Biochemist: Which surface of the target does this binder cover?

Structural biologist: The target is a SpoIIAA-like protein from Hymenobacteraceae. Our 82-residue minibinder covers the exposed edge of its first strand and the helices on either side, pairing one strand with that edge and laying a helix alongside. Every structure and binding outcome we discuss is computed, not measured.

Biochemist: The target sequence is: MSGQLLYSEWVRKPARAEYREAATIVAELLRGKDIAFWIQDTGKLGRVSEEELEFVIAELLPVAAASSLTRLARISTDETNMEKFRRLAGEAKAELNDSIQVRQFRTYREAVEWIEQRL

The starting binder is: MTRAERLLRLILRARRFARRVIDLILWLRRRLVIDVRIDGVPAIFETVRPPPDPDNPDPDSEANEPFLVIFIIPLPDDDDDQ

Computed backbone of the complex, before any changes:
Amino acid sequence: MSGQLLYSEWVRKPARAEYREAATIVAELLRGKDIAFWIQDTGKLGRVSEEELEFVIAELLPVAAASSLTRLARISTDETNMEKFRRLAGEAKAELNDSIQVRQFRTYREAVEWIEQRL
Amino acid sequence: MTRAERLLRLILRARRFARRVIDLILWLRRRLVIDVRIDGVPAIFETVRPPPDPDNPDPDSEANEPFLVIFIIPLPDDDDDQ
Repeated sequence: MSGQLLYSEWVRKPARAEYREAATIVAELLRGKDIAFWIQDTGKLGRVSEEELEFVIAELLPVAAASSLTRLARISTDETNMEKFRRLAGEAKAELNDSIQVRQFRTYREAVEWIEQRL
Repeated sequence: MTRAERLLRLILRARRFARRVIDLILWLRRRLVIDVRIDGVPAIFETVRPPPDPDNPDPDSEANEPFLVIFIIPLPDDDDDQ
């Protein structure tokens, strides 16, 4: 079954409040639309603290788990952010026992190929 | 062209469209949400700006620029079997 793809991109480094607001906006979209896939470009996100990442994961993951979302492809070039996200998301997903597949990639091509299930 | 290559092209064209909108529209709503077509594909396009700062309401300030763009793109059913 097909669904919709959410593609999001930070167009500049967000302020703390903007980063948190983005989570609220995406949560609205996940609740209100049949979104099966999410490609997220975080290239301009900049360094994010563990506290901010925990906040956003805590807000989004329960909503995503109750939604149509099946795959999140996060495009990132910041290794520290990638490691923080992997650890924190993994811990939160283990607690929820959700079925969302989450992967991180360095390029658009890799992310898109995985979303289309090309390996 | 594979499905993945079509989707990649679509996303890159959507990204280019978003840049053009941001560059051409100096004054945007806090959340702009419009229906658009990217390479013939209907999509929902959204940009998000911070709320107005009452102490510094300059719309041209970098602090008031959009920080997030979103596209909601329909994906077709798998028609590789057709």

In round one, does the binder with p.Arg37Val and p.Glu65Gly show enhanced affinity over the start?

Structural biologist: Yes, predicted affinity is enhanced, and this becomes the working design. Binder position 37, in a strand, makes no lasting target contact either way. Loop residue 65 keeps its backbone hydrogen bond to target Arg12, which binder Glu62 now also touches, while binder Ile11 leaves target Leu5. Glycine may help the loop settle, but neither mutation is tested alone.

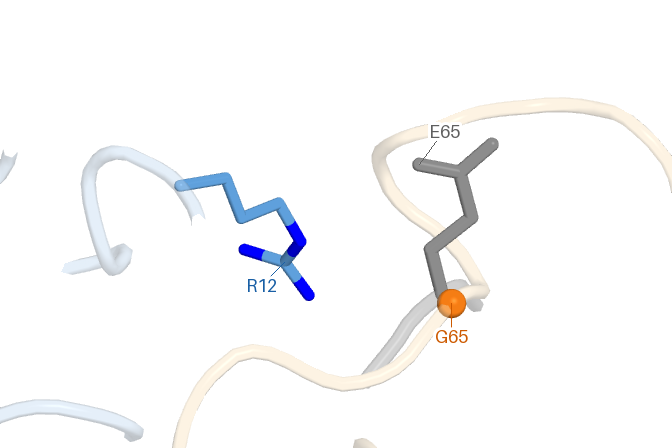
The p.Glu65Gly site beside target Arg12, with the old side chain gray, the new residue orange and the target blue. Here and below, any dashes link polar atoms that lie close in one sampled model; the text follows the consensus of the predictions, so the two can differ.

Biochemist: What do p.Leu7Tyr, p.Leu68Ser and p.Ile72Thr do to binding?

Structural biologist: They greatly weaken predicted binding. In the binder helix, Leu7 nestles against target Leu5, Val112 and Glu116, whereas tyrosine keeps only Glu116. In the pairing strand, Ser68 loses target Ala22 and Thr72 loses target Lys33. Both add hydrogen bonds, which probably cannot repay the lost nonpolar contact.

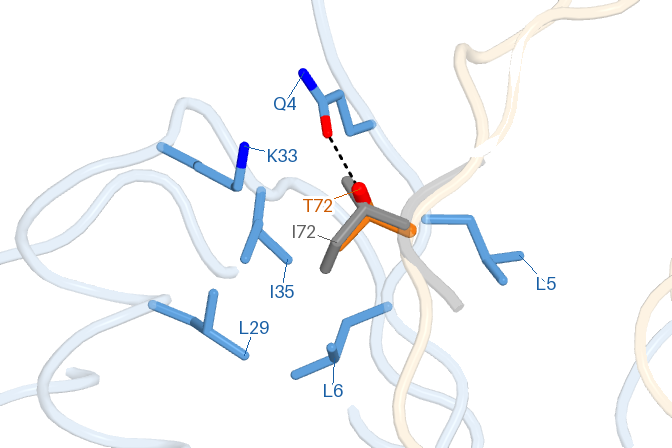
Binder p.Ile72Thr among target Gln4, Leu6, Leu29 and Lys33.

Biochemist: Would a variant with p.Arg19Ala, p.Leu68Tyr and p.Ile72Leu bind better or worse than the working design?

Structural biologist: Neither; it is predicted to bind about the same. Alanine removes a positive helix charge near target Lys44. Binder Tyr68 hydrogen-bonds to target Ser8 and reaches target Val26, while Leu72 trades target Gln4 for Ile35. The broader contact brings no net gain, so we keep none of these.

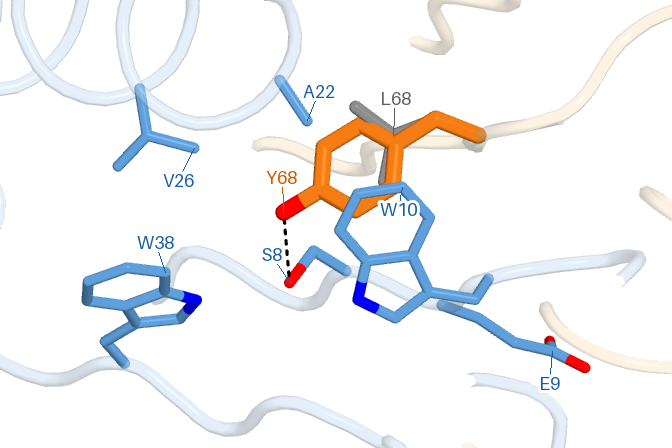
Binder p.Leu68Tyr with target Ser8, Trp10, Ala22 and Val26.

Biochemist: After p.Arg3Gln and p.Leu68Ile, does it bind more or less avidly?

Structural biologist: Apparently neither; modelled binding looks unchanged. Near the start of the binder helix, Arg3 forms a salt bridge with target Glu116, which glutamine only grazes. Binder Ile68 keeps target Trp10 but loses target Ala22. Both lost contacts seem dispensable here, though the working design stays as it is.

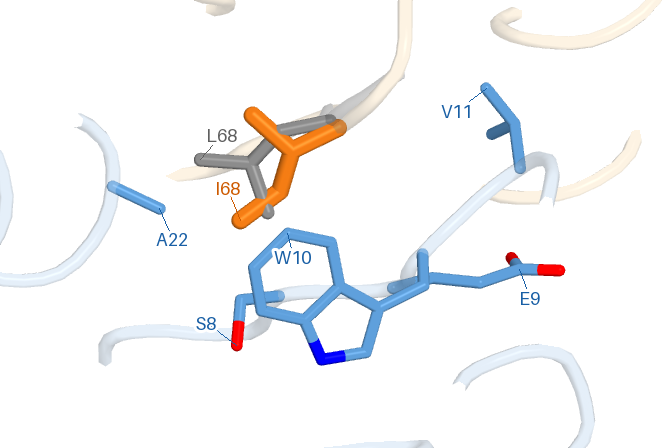
Binder p.Leu68Ile near target Trp10 and Ala22.

Biochemist: Do p.Asn56Asp and p.Phe67Tyr cost us anything in binding?

Structural biologist: No cost; predicted binding holds, with no gain to carry forward. Binder loop position 56 has no stable partner before or after. On the pairing strand, Tyr67 preserves the ring's contacts with target Trp10, Arg12 and Glu18 and adds a hydrogen bond to target Glu21, while binder Glu62 stops leaning on Arg12.

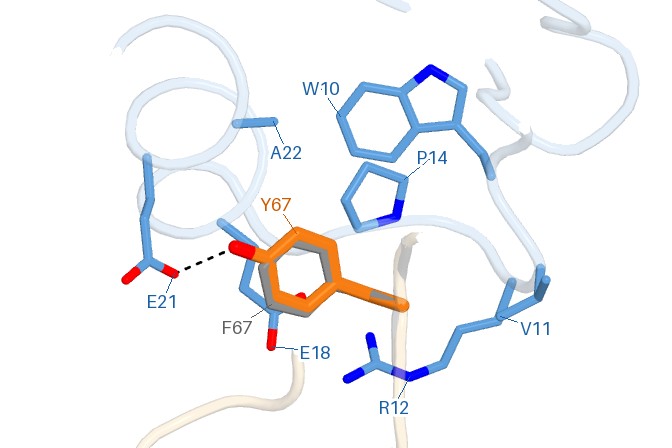
Binder p.Phe67Tyr amid target Trp10, Arg12, Glu18 and Glu21.

Biochemist: Is the variant with p.Arg19Ala and p.Ile25Val better, worse or the same for binding?

Structural biologist: Better, by prediction, and both helix mutations join the working design. Alanine plausibly relieves repulsion between binder Arg19 and target Lys44, while binder position 25 has no persistent target contact in either form. Since Ala19 brings no gain with different companions in round three, the credit belongs to the pair.

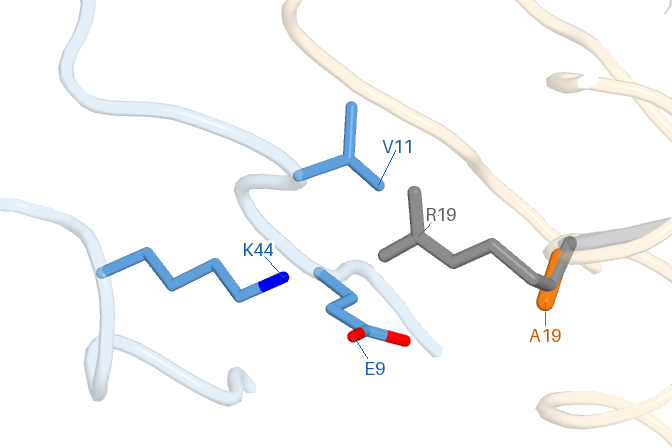
Binder p.Arg19Ala with target Glu9, Val11 and Lys44.

Biochemist: Does combining p.Arg15Tyr and p.Phe67Ile enhance affinity?

Structural biologist: No, computed affinity is greatly diminished. From the binder helix, Arg15 forms salt bridges with target Glu9 and Asp41 and lies against target Tyr7 and Tyr108; tyrosine merely brushes Glu9. Binder Ile67 keeps the same partners as phenylalanine, so I suspect position 15, although binder Arg30 and Arg31 also lose their salt bridges.

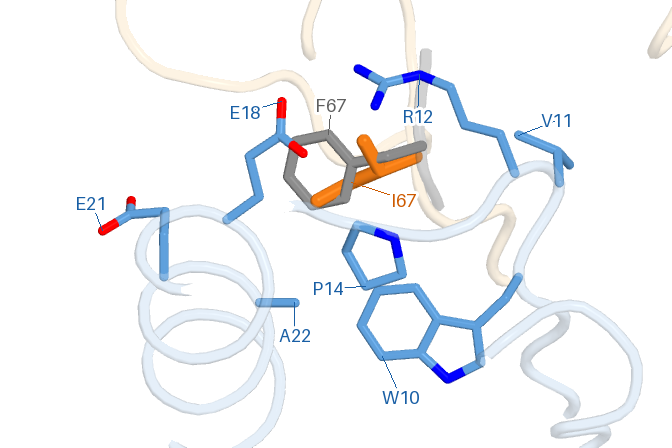
Binder p.Phe67Ile beside target Trp10, Arg12 and Glu18.

Biochemist: What happens to binding with p.Leu68Phe and p.Phe71Leu?

Structural biologist: It weakens in the prediction. Binder Phe68 touches more of the target, adding Ser8, Glu9 and Val26, and Leu71 retains the backbone bond and contact with target Tyr7. However, binder Phe67 loses target Trp10, and binder Ile70 and Ile72 lose target Leu6, suggesting that the strand sits less snugly overall.

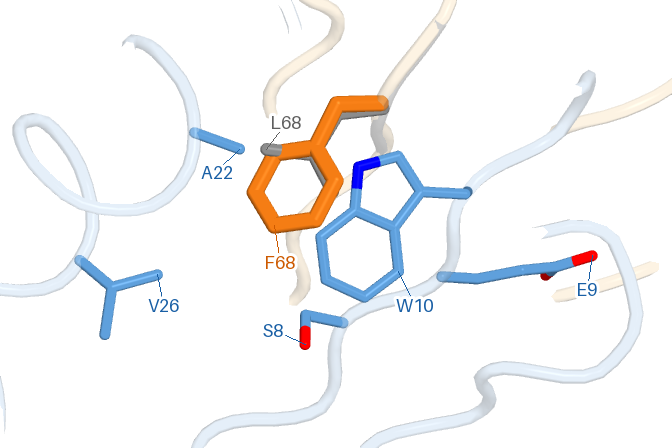
Binder p.Leu68Phe with target Ser8, Glu9, Trp10, Ala22 and Val26.

Biochemist: Would p.Phe67His, p.Val69Tyr and p.Leu75Val together bind better or worse?

Structural biologist: Far worse than the working design, by prediction. Binder His67 keeps its partners, but Tyr69 stops resting against target Glu9, although their backbone bond survives. Just past the strand, Val75 loses target Leu5 and the backbone bond to target Gly3. Binder Arg15 also loses its bridge to target Asp41. These scattered losses may add up.

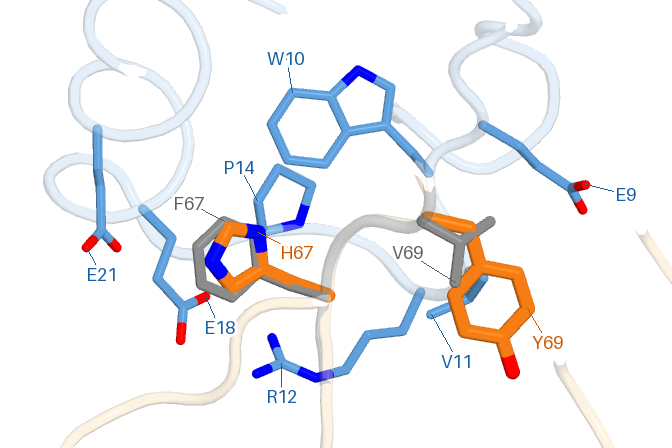
Binder p.Phe67His and p.Val69Tyr along target Glu9, Trp10, Val11 and Arg12.

Biochemist: After p.Arg29Gly, p.Leu32Pro and p.Asp77Pro, does it bind more or less avidly?

Structural biologist: More avidly, the predictions suggest, and all three loop mutations are kept. None of the new residues holds onto the target, and the old Asp77 only skims target Met1 and Ser2. Elsewhere, binder Asp78 gains a hydrogen bond to the Met1 backbone and binder Arg15 gains one to target Tyr7, while binder Ile22 leaves target Val11. Glycine and proline may favor helpful loop shapes, but the contacts don't settle the cause.

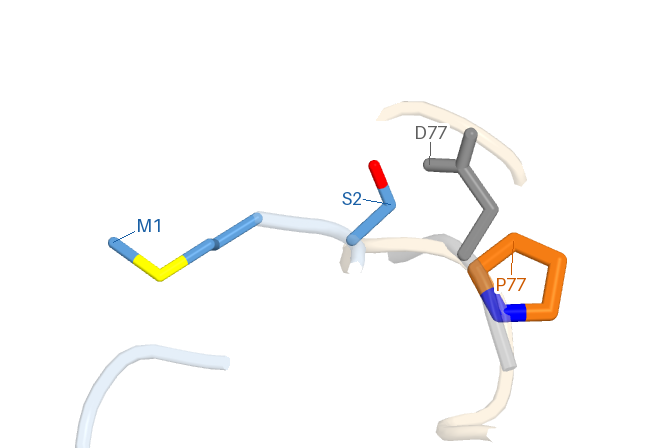
Binder p.Asp77Pro near target Met1 and Ser2.

Biochemist: Do p.Leu7His and p.Arg15Val cost us anything?

Structural biologist: Yes, a great deal of predicted binding is lost. Binder His7 hydrogen-bonds to target Glu116 but gives up the nonpolar target Leu5 and Val112. Binder Val15 still touches target Tyr7, without arginine's hydrogen bonds or its bridge to target Glu9. Each mutation seems to remove chemistry that suits its site.

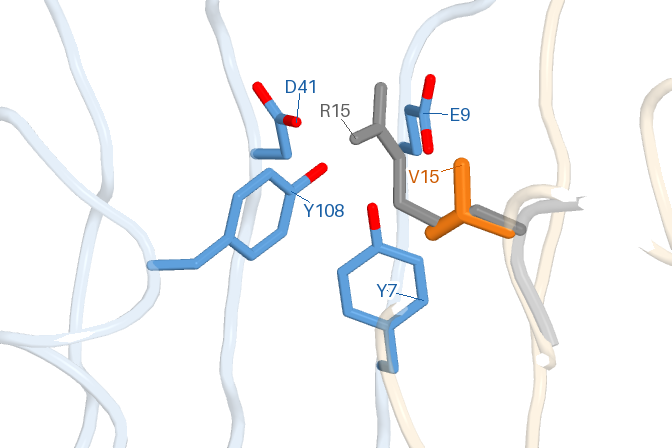
Binder p.Arg15Val among target Tyr7, Glu9, Asp41 and Tyr108.

Biochemist: Is the variant with p.Arg30Tyr and p.Glu62Arg better, worse or the same?

Structural biologist: Worse, as modelled. In the binder's loops, Tyr30 replaces a salt bridge to target Glu21 with a hydrogen bond, while Arg62 keeps its contacts with target Arg12 but puts a positive residue beside another. Poorer charge pairing could explain it, though binder Arg15 also loses its hydrogen bonds to target Tyr7 and Tyr108.

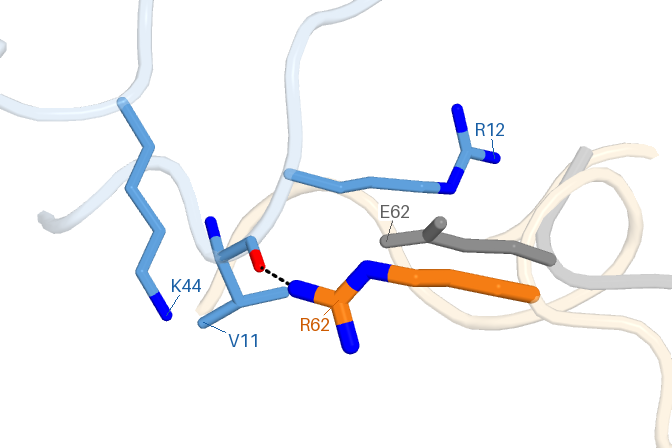
Binder p.Glu62Arg with target Val11, Arg12 and Lys44.

Biochemist: Does the variant with p.Ala4Leu and p.Arg30Leu show enhanced affinity?

Structural biologist: No, predicted affinity is diminished. In the binder helix, Leu4 keeps target Glu113 but trades Glu116 for Val112, and nearby binder Leu7 loses target Leu5. Binder Leu30 cannot bridge to target Glu21. Both replacements of Arg30 accompany a decline, which suggests that its charge helps, though neither comes alone.

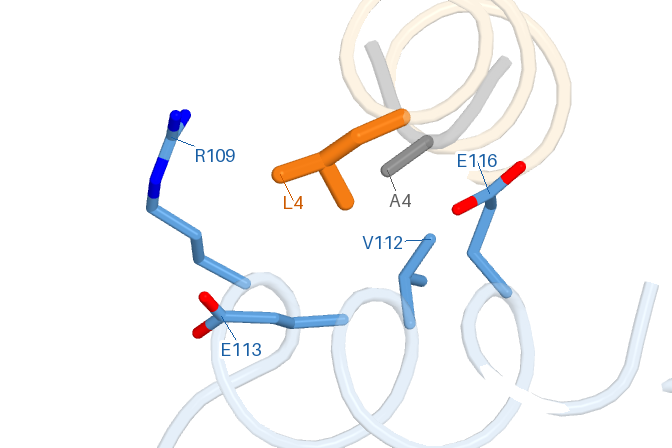
Binder p.Ala4Leu beside target Arg109, Val112, Glu113 and Glu116.

Biochemist: What do p.Arg3Gln and p.Gly65Leu do to binding?

Structural biologist: They weaken computed binding. Binder Gln3 again gives up the bridge to target Glu116. Leu65 keeps its backbone bond to target Arg12, but binder Ala63 loses its own. Because Gln3 is tolerated in round four, I tentatively infer that leucine suits this loop less well than glycine.

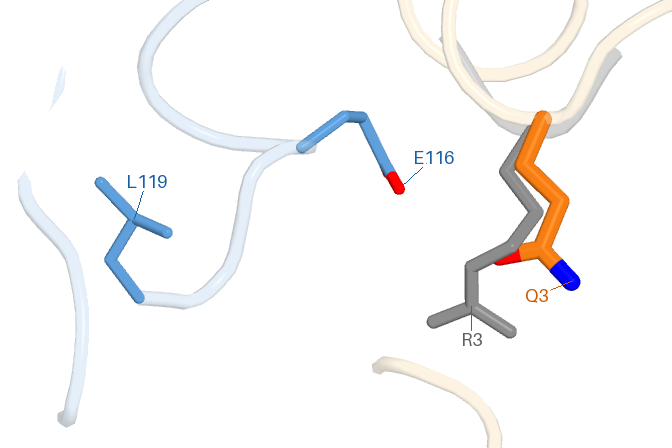
Binder p.Arg3Gln near target Glu116 and Leu119.

Biochemist: Would p.Arg15Glu, p.Pro50Arg and p.Ile72Leu make it bind better or worse?

Structural biologist: Far worse, the prediction says. Binder Glu15 puts a negative charge near target Glu9, where arginine offers a salt bridge, and loses target Tyr108. Loop residue 50 still touches target Glu18, and Leu72 makes the same trade as in round three. The charge reversal is the likeliest cause.

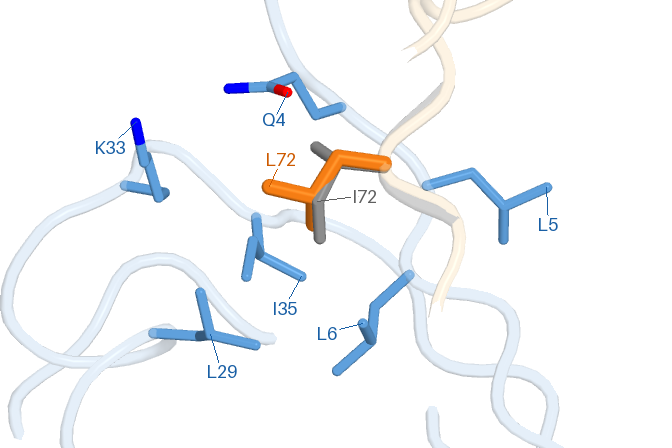
Binder p.Ile72Leu among target Gln4, Leu6, Lys33 and Ile35.

Biochemist: After p.Ile70Met and p.Asp78Leu, is binding more or less avid?

Structural biologist: Apparently neither; predicted binding looks unchanged, so these are not kept. On the binder strand, Met70 retains target Leu6 and Leu29 and adds target Ser8 and Ile25. In the tail, Leu78 exchanges its hold on target Met1 for contact with target Arg118, while binder Ile72 loses target Leu6. Gains and losses may cancel.

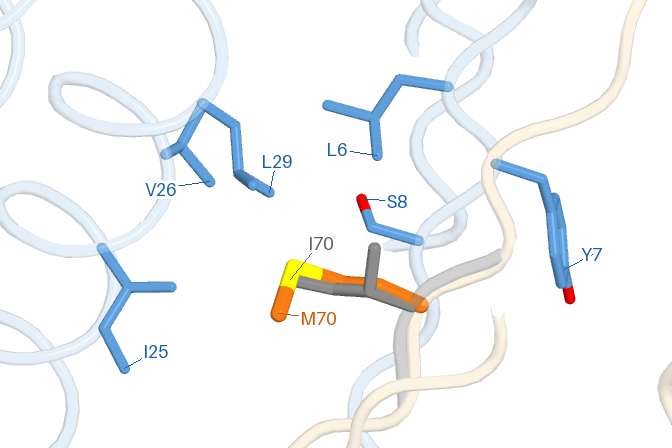
Binder p.Ile70Met with target Leu6, Ser8, Ile25 and Leu29.

Biochemist: Which design is best overall?

Structural biologist: The working design from round ten, predicted to bind far better than the start, with a confidently modelled interface. It carries p.Arg19Ala, p.Ile25Val, p.Arg29Gly, p.Leu32Pro, p.Arg37Val, p.Glu65Gly and p.Asp77Pro.

Its sequence is: MTRAERLLRLILRARRFAARVIDLVLWLGRRPVIDVVIDGVPAIFETVRPPPDPDNPDPDSEANGPFLVIFIIPLPPDDDDQ

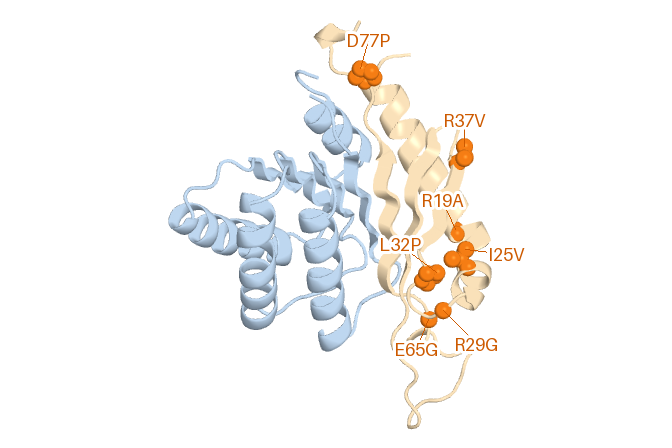
The whole final complex, with the target pale blue, the binder pale orange and side chains that differ from the start as orange spheres.

Biochemist: So what does this target want from a binder?

Structural biologist: The predictions favor a strand whose residues 67, 69, 71 and 73 pair through the backbone with target Val11, Glu9, Tyr7 and Leu5, followed by binder Leu75 against target Leu5 and Phe37. Its side chains are best kept largely nonpolar, with some latitude at 67, 68, 70 and 72, though extra contacts alone bring no assured gain.

On the binder helix, they favor a small residue at 4, aliphatic residues at 7, 8 and 11, and especially Arg15, which complements target Glu9 while bonding to target Tyr7 and Tyr108. In the loops, binder Arg30 and Arg31 meet target Glu21 and Glu28, and the backbone around Gly65 holds target Arg12.

They disfavor combinations that replace binder Leu7, Arg15 or Arg30, and like charges at close range look best avoided. The predicted gains come from grouped changes at the rim of the interface or away from it, with the central side chains left intact.